# Reading a minibinder interface on DsbA

How can a small protein grip a surface where charged and greasy side chains lie close together? Covering either kind displaces water, which pays off for hydrocarbon but is costly for a charge left without a partner. Here a 63-residue minibinder faces that problem on the helices and strands of the Streptomyces thiol:disulfide interchange protein DsbA.

Target sequence: MWEFFWYGDPHSYAMEPAVRRWAGRQTGVTFVRVPVPFGGPWDAHAQLHFALEALAHADTATMHAVYEAVQHQGRRLADPDEQADFVARLGVDRARYLSVLNSFGVKGQLAAAKAQVRRAGVQRVPTFLVNGKYRSDLKTAGSPAELIRVVERLVVMARAR

Starting binder: SNEVFISREETTDPATGTRRIRLQFRRDGKIVTYRLTATPPANPDEDDDEDPIATVTPTEVPA

Structure prediction before any mutation:
Amino acid sequence: MWEFFWYGDPHSYAMEPAVRRWAGRQTGVTFVRVPVPFGGPWDAHAQLHFALEALAHADTATMHAVYEAVQHQGRRLADPDEQADFVARLGVDRARYLSVLNSFGVKGQLAAAKAQVRRAGVQRVPTFLVNGKYRSDLKTAGSPAELIRVVERLVVMARAR
Amino acid sequence: SNEVFISREETTDPATGTRRIRLQFRRDGKIVTYRLTATPPANPDEDDDEDPIATVTPTEVPA
């Protein structure tokens, strides 16, 4: 199951605890988060996320700190040097971060995310894709609670097949 | 979660390709029914060599 998100999106952030709690109750579900690269700050935040993943530092506490920085602390986190200063406060070596950020690995992940967004027809965040076949978001589900229920039902349905 | 899946029933509108999916679960000794509508993309023949990605909307559940 895939979640398409953006660190600058209030709905992605507000839903994160409920999604994490739901995913933590699941067994046999592969849960993947995809930072959406819709251009500008979206791409910068996607690259930040992929760099943190490559450094094995994209844990819950780190993702929460990024959300808080962008949404409540007035930090744009769009500039690589700003990103490096920020993640250094989280214990990530500044020079290692910048090296990984500029790697072919992170660039490849960004390109792959752009293709994934296009193939899944993602137009807004958060969007969930279940079993590569079923997409839902807040617009189609109507509320955060309904969206989680839709996703849960789709996961159960996909297993029963 | 604490739900046990019971059954899946699905009908397809041949004119639109829209699927109506009914799922039944057992939760706390009760049968609960959940209805979904899966709407295919408006242009399904684009990059799709496999099953198209459907947009899923919960159908309003009657009381």

All structures here are modelled, and each mutation's effect is computed rather than measured. Every step mutates the working design, the best binder so far, and is compared with it. At the outset, the binder has no reliable placement on the target.

## The binder's strands and connecting loops

Step 1. What does T57L do in the binder's fourth strand?

Prediction: Computed binding goes down. Leucine replaces a small, hydroxyl-bearing side chain with a larger hydrocarbon. Neither version docks convincingly, so contacts cannot explain the drop, and the starting design stays.

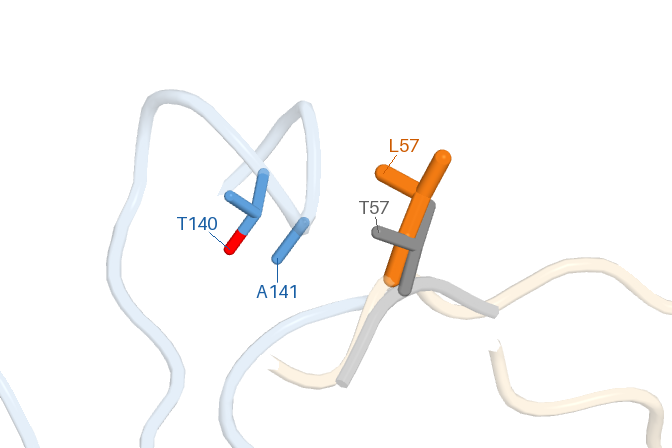
T57L is shown near target Thr140 and Ala141, with the old side chain gray, the new one orange and target residues blue, as in every close-up. In every panel, a dashed line is a polar contact in that particular model; the text follows the consensus of the predictions, so the two can differ.

Step 2. How does L23V+D51M+I53Y fare?

Prediction: Predicted affinity decreases. The mutations shorten a side chain in the binder's second strand, remove a loop charge and add an aromatic ring nearby. The placement remains uncertain, and no single mutation can be blamed. The set is discarded.

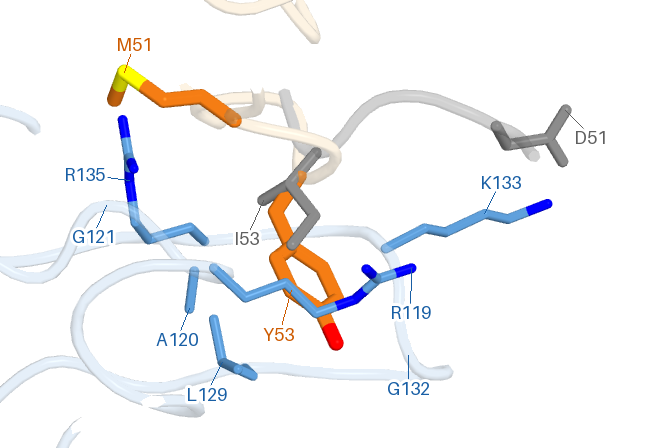
I53Y and D51M are shown with target Arg119, Ala120, Leu129, Lys133 and Arg135 among the neighbors.

Step 3. What follows from L36D in the third strand?

Prediction: The mutation is predicted to impair binding and is dropped. Aspartate generally suits a strand less well than leucine and is costly to bury, but without a trustworthy complex either explanation is a guess.

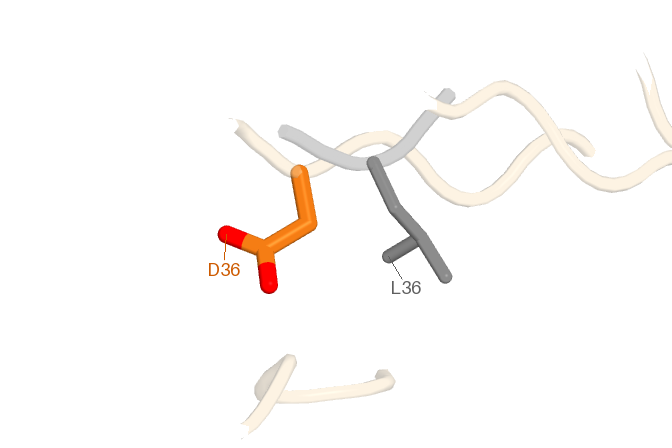
L36D is shown with the old binder laid onto the new pose and no target residue close enough to draw.

Step 4. What happens when D51N swaps a loop carboxylate for an amide?

Prediction: Predicted affinity is about the same. Binder Asn51 grazes target Lys133, where the earlier model offered no dependable contacts. That light touch brings no clear advantage, so Asp51 stays.

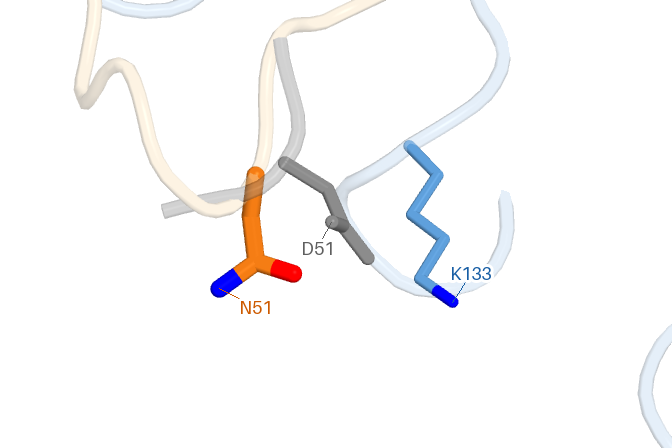
D51N is shown beside target Lys133.

Step 5. What does P58S do in the fourth strand?

Prediction: Computed binding goes up. The previously ill-placed binder now makes a backbone-to-backbone hydrogen bond from Ser58 to target Thr140, and Ser58 also bonds to the backbone of target Ala141. Proline has no amide hydrogen and restricts the chain's shape, so removing it plausibly lets the strand lie against the target. P58S enters the working design.

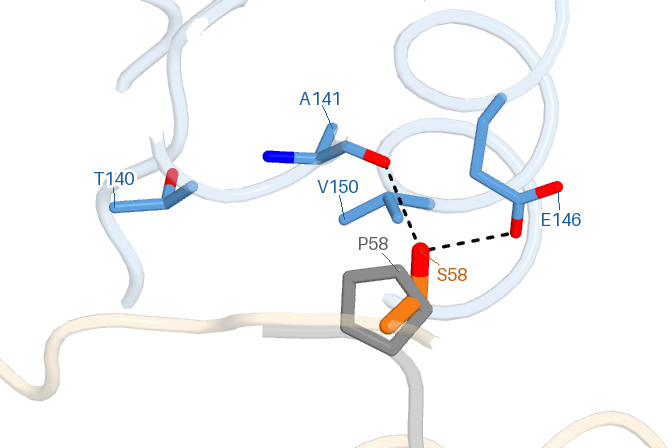
P58S is shown with target Thr140, Ala141, Glu146 and Val150.

## The helix bearing target Arg149 and its surroundings

Step 6. How does R27L in the second strand affect the complex?

Prediction: Predicted affinity increases. Binder Arg27 presses against target Arg149, bringing positive charges together, whereas Leu27 only brushes it. Since the leucine adds little contact, relief of repulsion is the likelier benefit. R27L is carried forward.

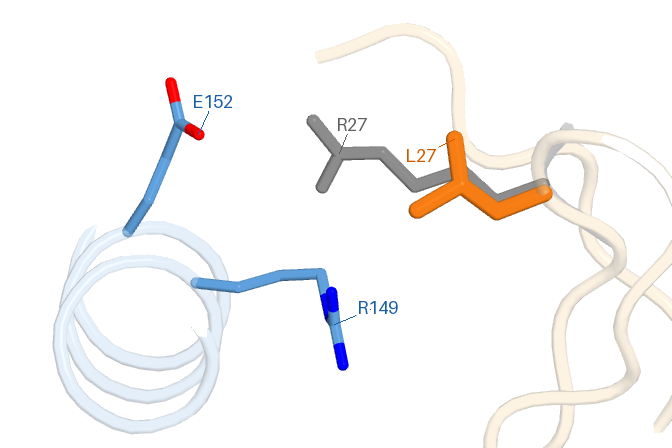
R27L is shown near target Arg149 and Glu152.

Step 7. What is the effect of F25L+V56Q+S58K?

Prediction: Computed binding falls sharply, and the placement becomes unreliable. Beforehand, binder Phe25 rests on target Arg153, and Ser58 bonds to the backbone of target Thr140. Binder Val56 nestles against target Tyr134, Val150 and Leu154 while its backbone bonds to Arg135, Ser136 and Thr140. A polar glutamine seems poorly suited to that greasy niche, though its share of the loss is not isolated. None of these mutations is kept.

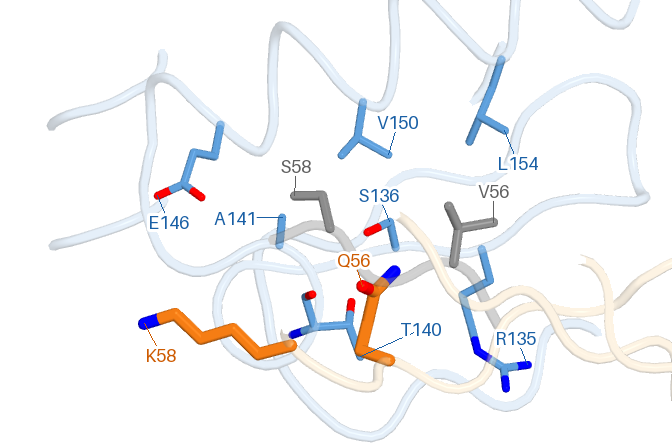
V56Q and S58K are laid onto the earlier pose, with target Arg135, Ser136, Thr140, Val150 and Leu154 among the neighbors.

Step 8. What does E46D do in a binder loop?

Prediction: Computed binding hardly moves. Neither acid makes a lasting contact with the target, which may be why shortening the side chain matters so little. Glu46 remains.

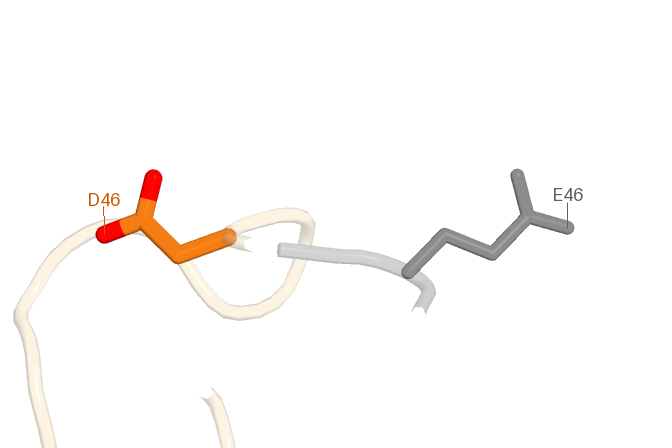
E46D is shown with the old binder laid onto the new pose and no target residue within drawing range.

Step 9. How does the complex respond to E50D+A54V+E60K?

Prediction: Predicted affinity is far lower, and no dependable arrangement remains. In the working design, Glu50 has no steady partner, while Ala54 pairs its backbone with target Lys133 and Arg135. Binder Glu60 forms a salt bridge with target Arg149, although it also sits near the like-charged Glu146. Valine might crowd the strand pairing, and lysine might repel Arg149, but the effects cannot be separated. The set is rejected.

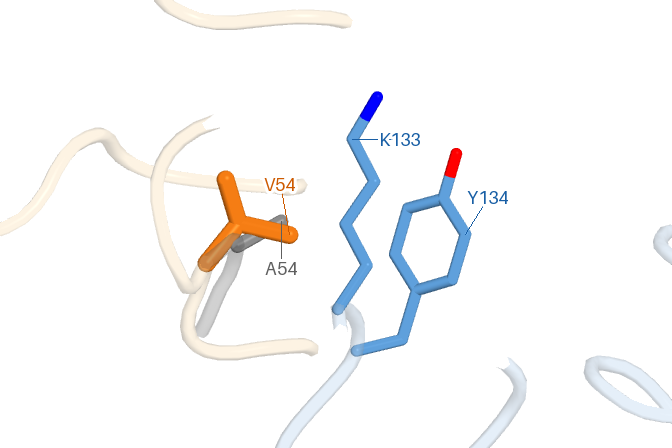
A54V is shown beside target Lys133 and Tyr134.

Step 10. What does T57L do now that the binder carries Ser58 and Leu27?

Prediction: Predicted affinity drops steeply. Binder Thr57 lies against target Thr140, whereas the leucine variant cannot be placed with confidence. Threonine is compact and its branched side chain favors strands, so leucine may disturb either the fit or the backbone shape. Thr57 stays.

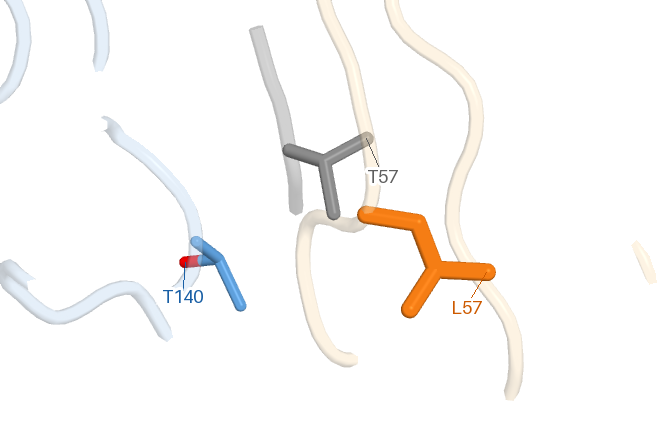
T57L is shown next to target Thr140.

Step 11. What comes of F25D in the second strand?

Prediction: The mutation is predicted to impair binding severely. The ring of binder Phe25 leans on target Arg153, and with aspartate the docking becomes uncertain. An acid might seem a natural partner for arginine, but arginine also packs well against aromatic rings. The result suggests that the ring's broad surface matters, to the interface or the binder's fold. Phe25 is retained.

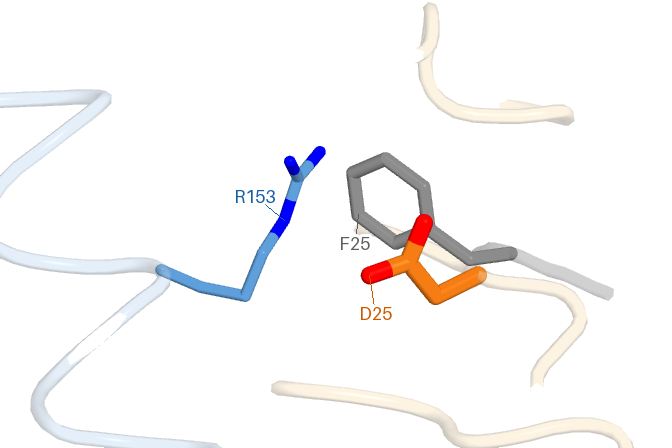
F25D is shown beside target Arg153.

Step 12. And V32D in the third strand?

Prediction: Computed binding goes down a long way. Binder Val32 sits against target Arg149, but the aspartate variant has no settled position. Valine probably supports the strand and covers part of the arginine in a way that a short acid cannot. The mutation is discarded.

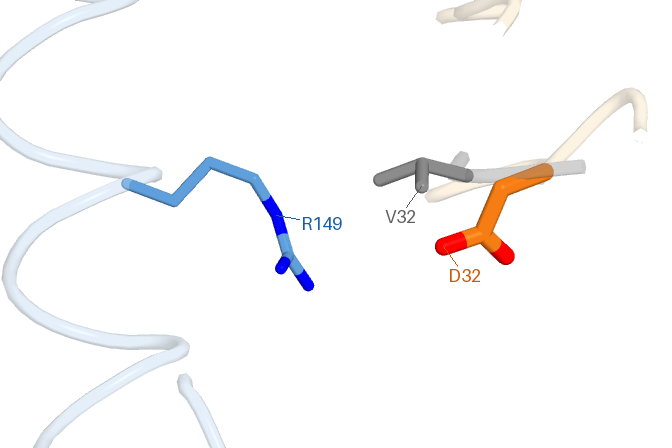
V32D is laid onto the earlier pose, next to target Arg149.

Step 13. What does E3I do near the binder's N terminus?

Prediction: Predicted affinity decreases greatly. Binder Glu3 packs against target Arg149 and forms salt bridges with it and Arg153, while Ile3 only packs against Arg153.

The binder also shifts. Its Phe5 reaches target Met157 and Ala160, and its Arg8 bonds to target Tyr134. Meanwhile, binder Leu36 leaves target Met157, and binder Val56 loses target Ser136 and Leu154. The acid appears to help hold the whole binder in register, and Glu3 is kept.

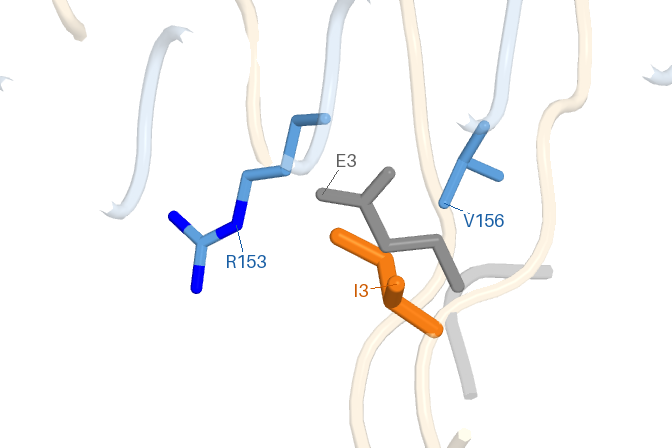
E3I is shown near target Arg153 and Val156, with the old binder laid onto the new pose.

Step 14. What is the result of D49P+S58R+E60S?

Prediction: Predicted affinity is higher. Binder Arg58 keeps the serine's backbone bond to target Thr140, adds packing against Glu146, Arg149 and Val150, and forms a salt bridge with Glu146, despite lying near the positive Arg149. Binder Ser60 gives up the glutamate's salt bridge to Arg149 but also ends its repulsion with Glu146, which it now just skims. Position 49 has no steady target contact before or after.

The arginine's reach is a plausible source of the gain, but no mutation is isolated. All three join the working design.

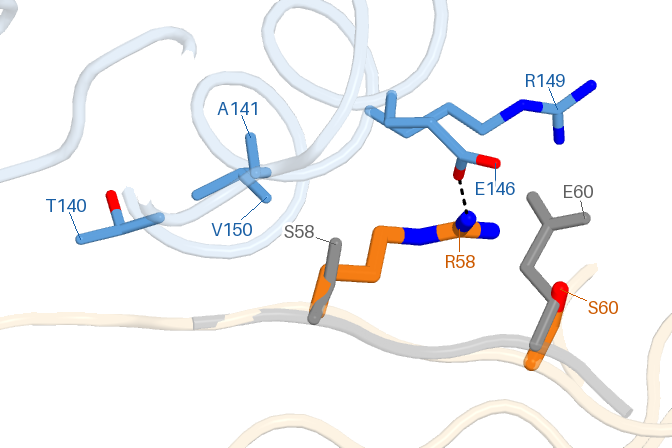
S58R and E60S are shown with target Thr140, Ala141, Glu146, Arg149 and Val150.

Step 15. What does S1A do at the tip of the chain?

Prediction: Predicted affinity is essentially unchanged. Binder Ser1 lightly touches target Glu152 and Arg153, and Ala1 is similarly marginal beside Arg149 and Glu152. The hydroxyl seems to contribute little, and the working design keeps Ser1.

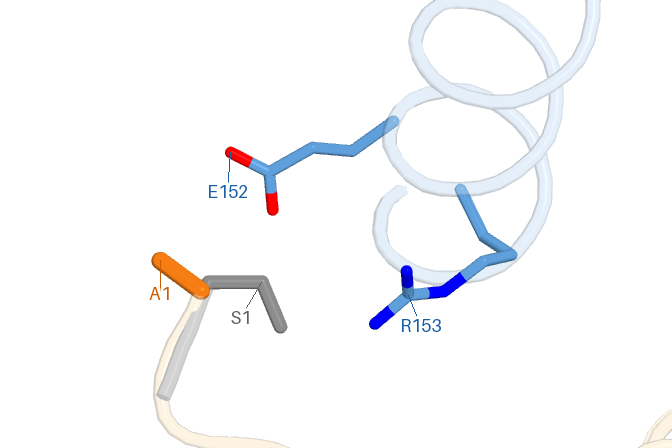
S1A is shown near target Glu152 and Arg153.

## The binder's fourth strand along target Arg135 and Thr140

Step 16. How does T57L fare with Arg58 as its neighbor?

Prediction: Computed binding plunges. Binder Thr57 still packs against target Thr140, and leucine again leaves the complex without a credible arrangement. The contacts added by Arg58 apparently cannot compensate, so threonine stays.

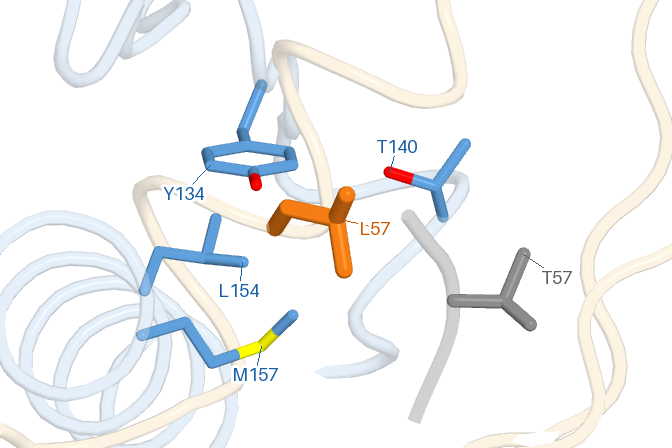
T57L is laid onto the earlier pose, with target Tyr134, Thr140, Leu154 and Met157.

Step 17. What happens with E46D+T57L+R58S?

Prediction: Predicted affinity is much lower. Binder position 46 stays peripheral, grazing target Arg119 as glutamate and also Arg118 as aspartate. Leu57 and Ser58 merely brush target Thr140, so the threonine's packing is gone, along with the arginine's backbone bond, packing and salt bridge.

The binder moves, bringing its Phe5 onto target Met157 and its Glu3 against target Arg153 and near the like-charged Glu152. Binder Leu36 loses target Tyr134 and Met157, and binder Val56 loses its bond to target Ser136. T57L alone already causes a large predicted loss, so the cost of R58S remains unclear. Nothing is carried forward.

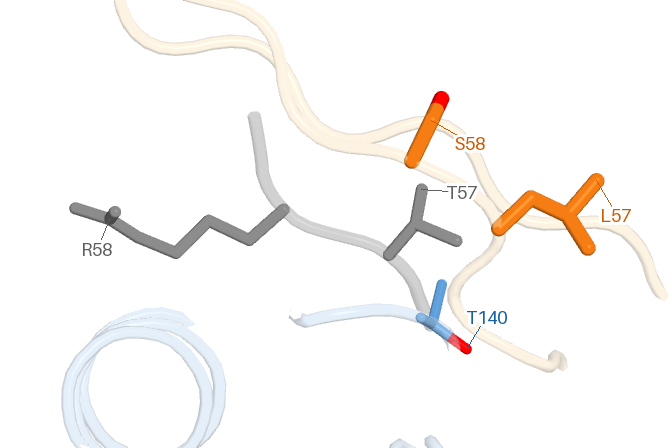
R58S and T57L are shown beside target Thr140, with the old binder laid onto the new pose.

Step 18. What does E46Q+I53F+T55E do?

Prediction: Together they are predicted to impair binding greatly, leaving the placement in doubt. In the working design, Glu46 scarcely reaches target Arg119, but Ile53 fits among target Ala120, Leu129, Lys133 and Arg135. Binder Thr55 hydrogen-bonds to target Arg135 and rests against Thr140. Phenylalanine may be too bulky and glutamate too long for these places, though neither is tested alone. The set is dropped.

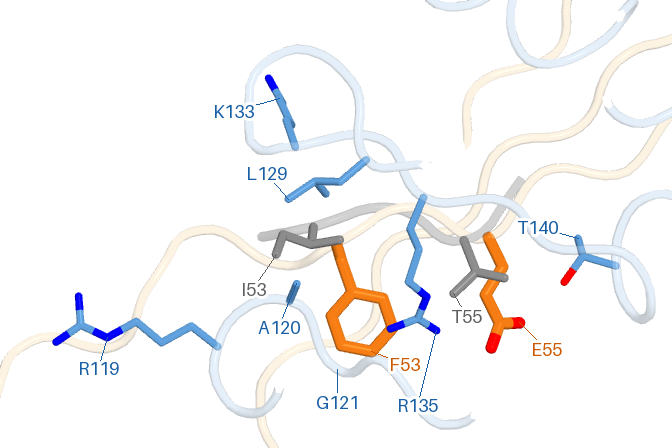
I53F and T55E are shown with target Ala120, Leu129, Lys133, Arg135 and Thr140 among the neighbors.

## The interface as a whole

The best design is the one from step 14, carrying R27L+D49P+P58R+E60S relative to the start. Its predicted affinity is far higher than the starting binder's, and its interface is modelled with confidence.

Final binder: SNEVFISREETTDPATGTRRIRLQFRLDGKIVTYRLTATPPANPDEDDPEDPIATVTRTSVPA

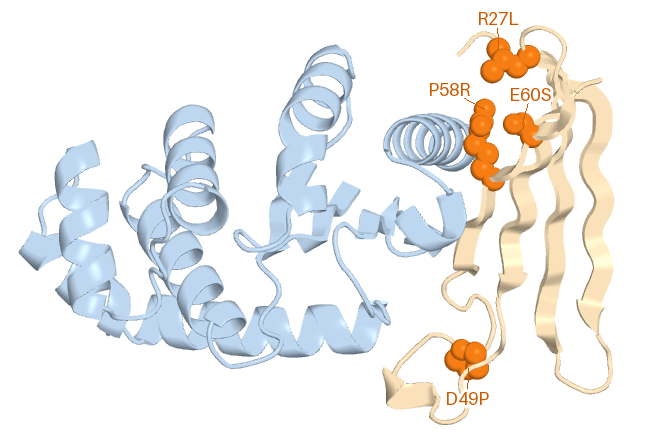
The whole final complex is shown with the target pale blue, the binder pale orange and side chains that differ from the start as orange spheres.

The predictions favor a binder strand whose backbone pairs with the target, through Ala54 and Val56 at target Lys133 and Arg135 and through position 58 at target Thr140. Compact side chains suit binder positions 54 to 57, with Thr55 bonding to target Arg135 and Thr57 resting on Thr140. Arg58 reaches target Glu146, although its advantage is seen only alongside other mutations.

Hydrophobic packing surrounds this strand. Binder Ile53 covers target Ala120 and Leu129, and Val56 meets Tyr134, Val150 and Leu154. Binder Leu23 and Leu36 lie on target Met157, while the rings of Phe25 and Tyr34 lie on Arg153. At the edges, binder Glu3 forms a salt bridge with target Arg153, and binder Asp51 with target Lys133.

The predictions disfavor proline at binder position 58, leucine at 57, a positive charge at 27 and isoleucine in place of the acid at 3. They also disfavor aspartate at 25, 32 or 36, so a nearby target arginine is not reason enough to replace a hydrophobic side chain with an acid.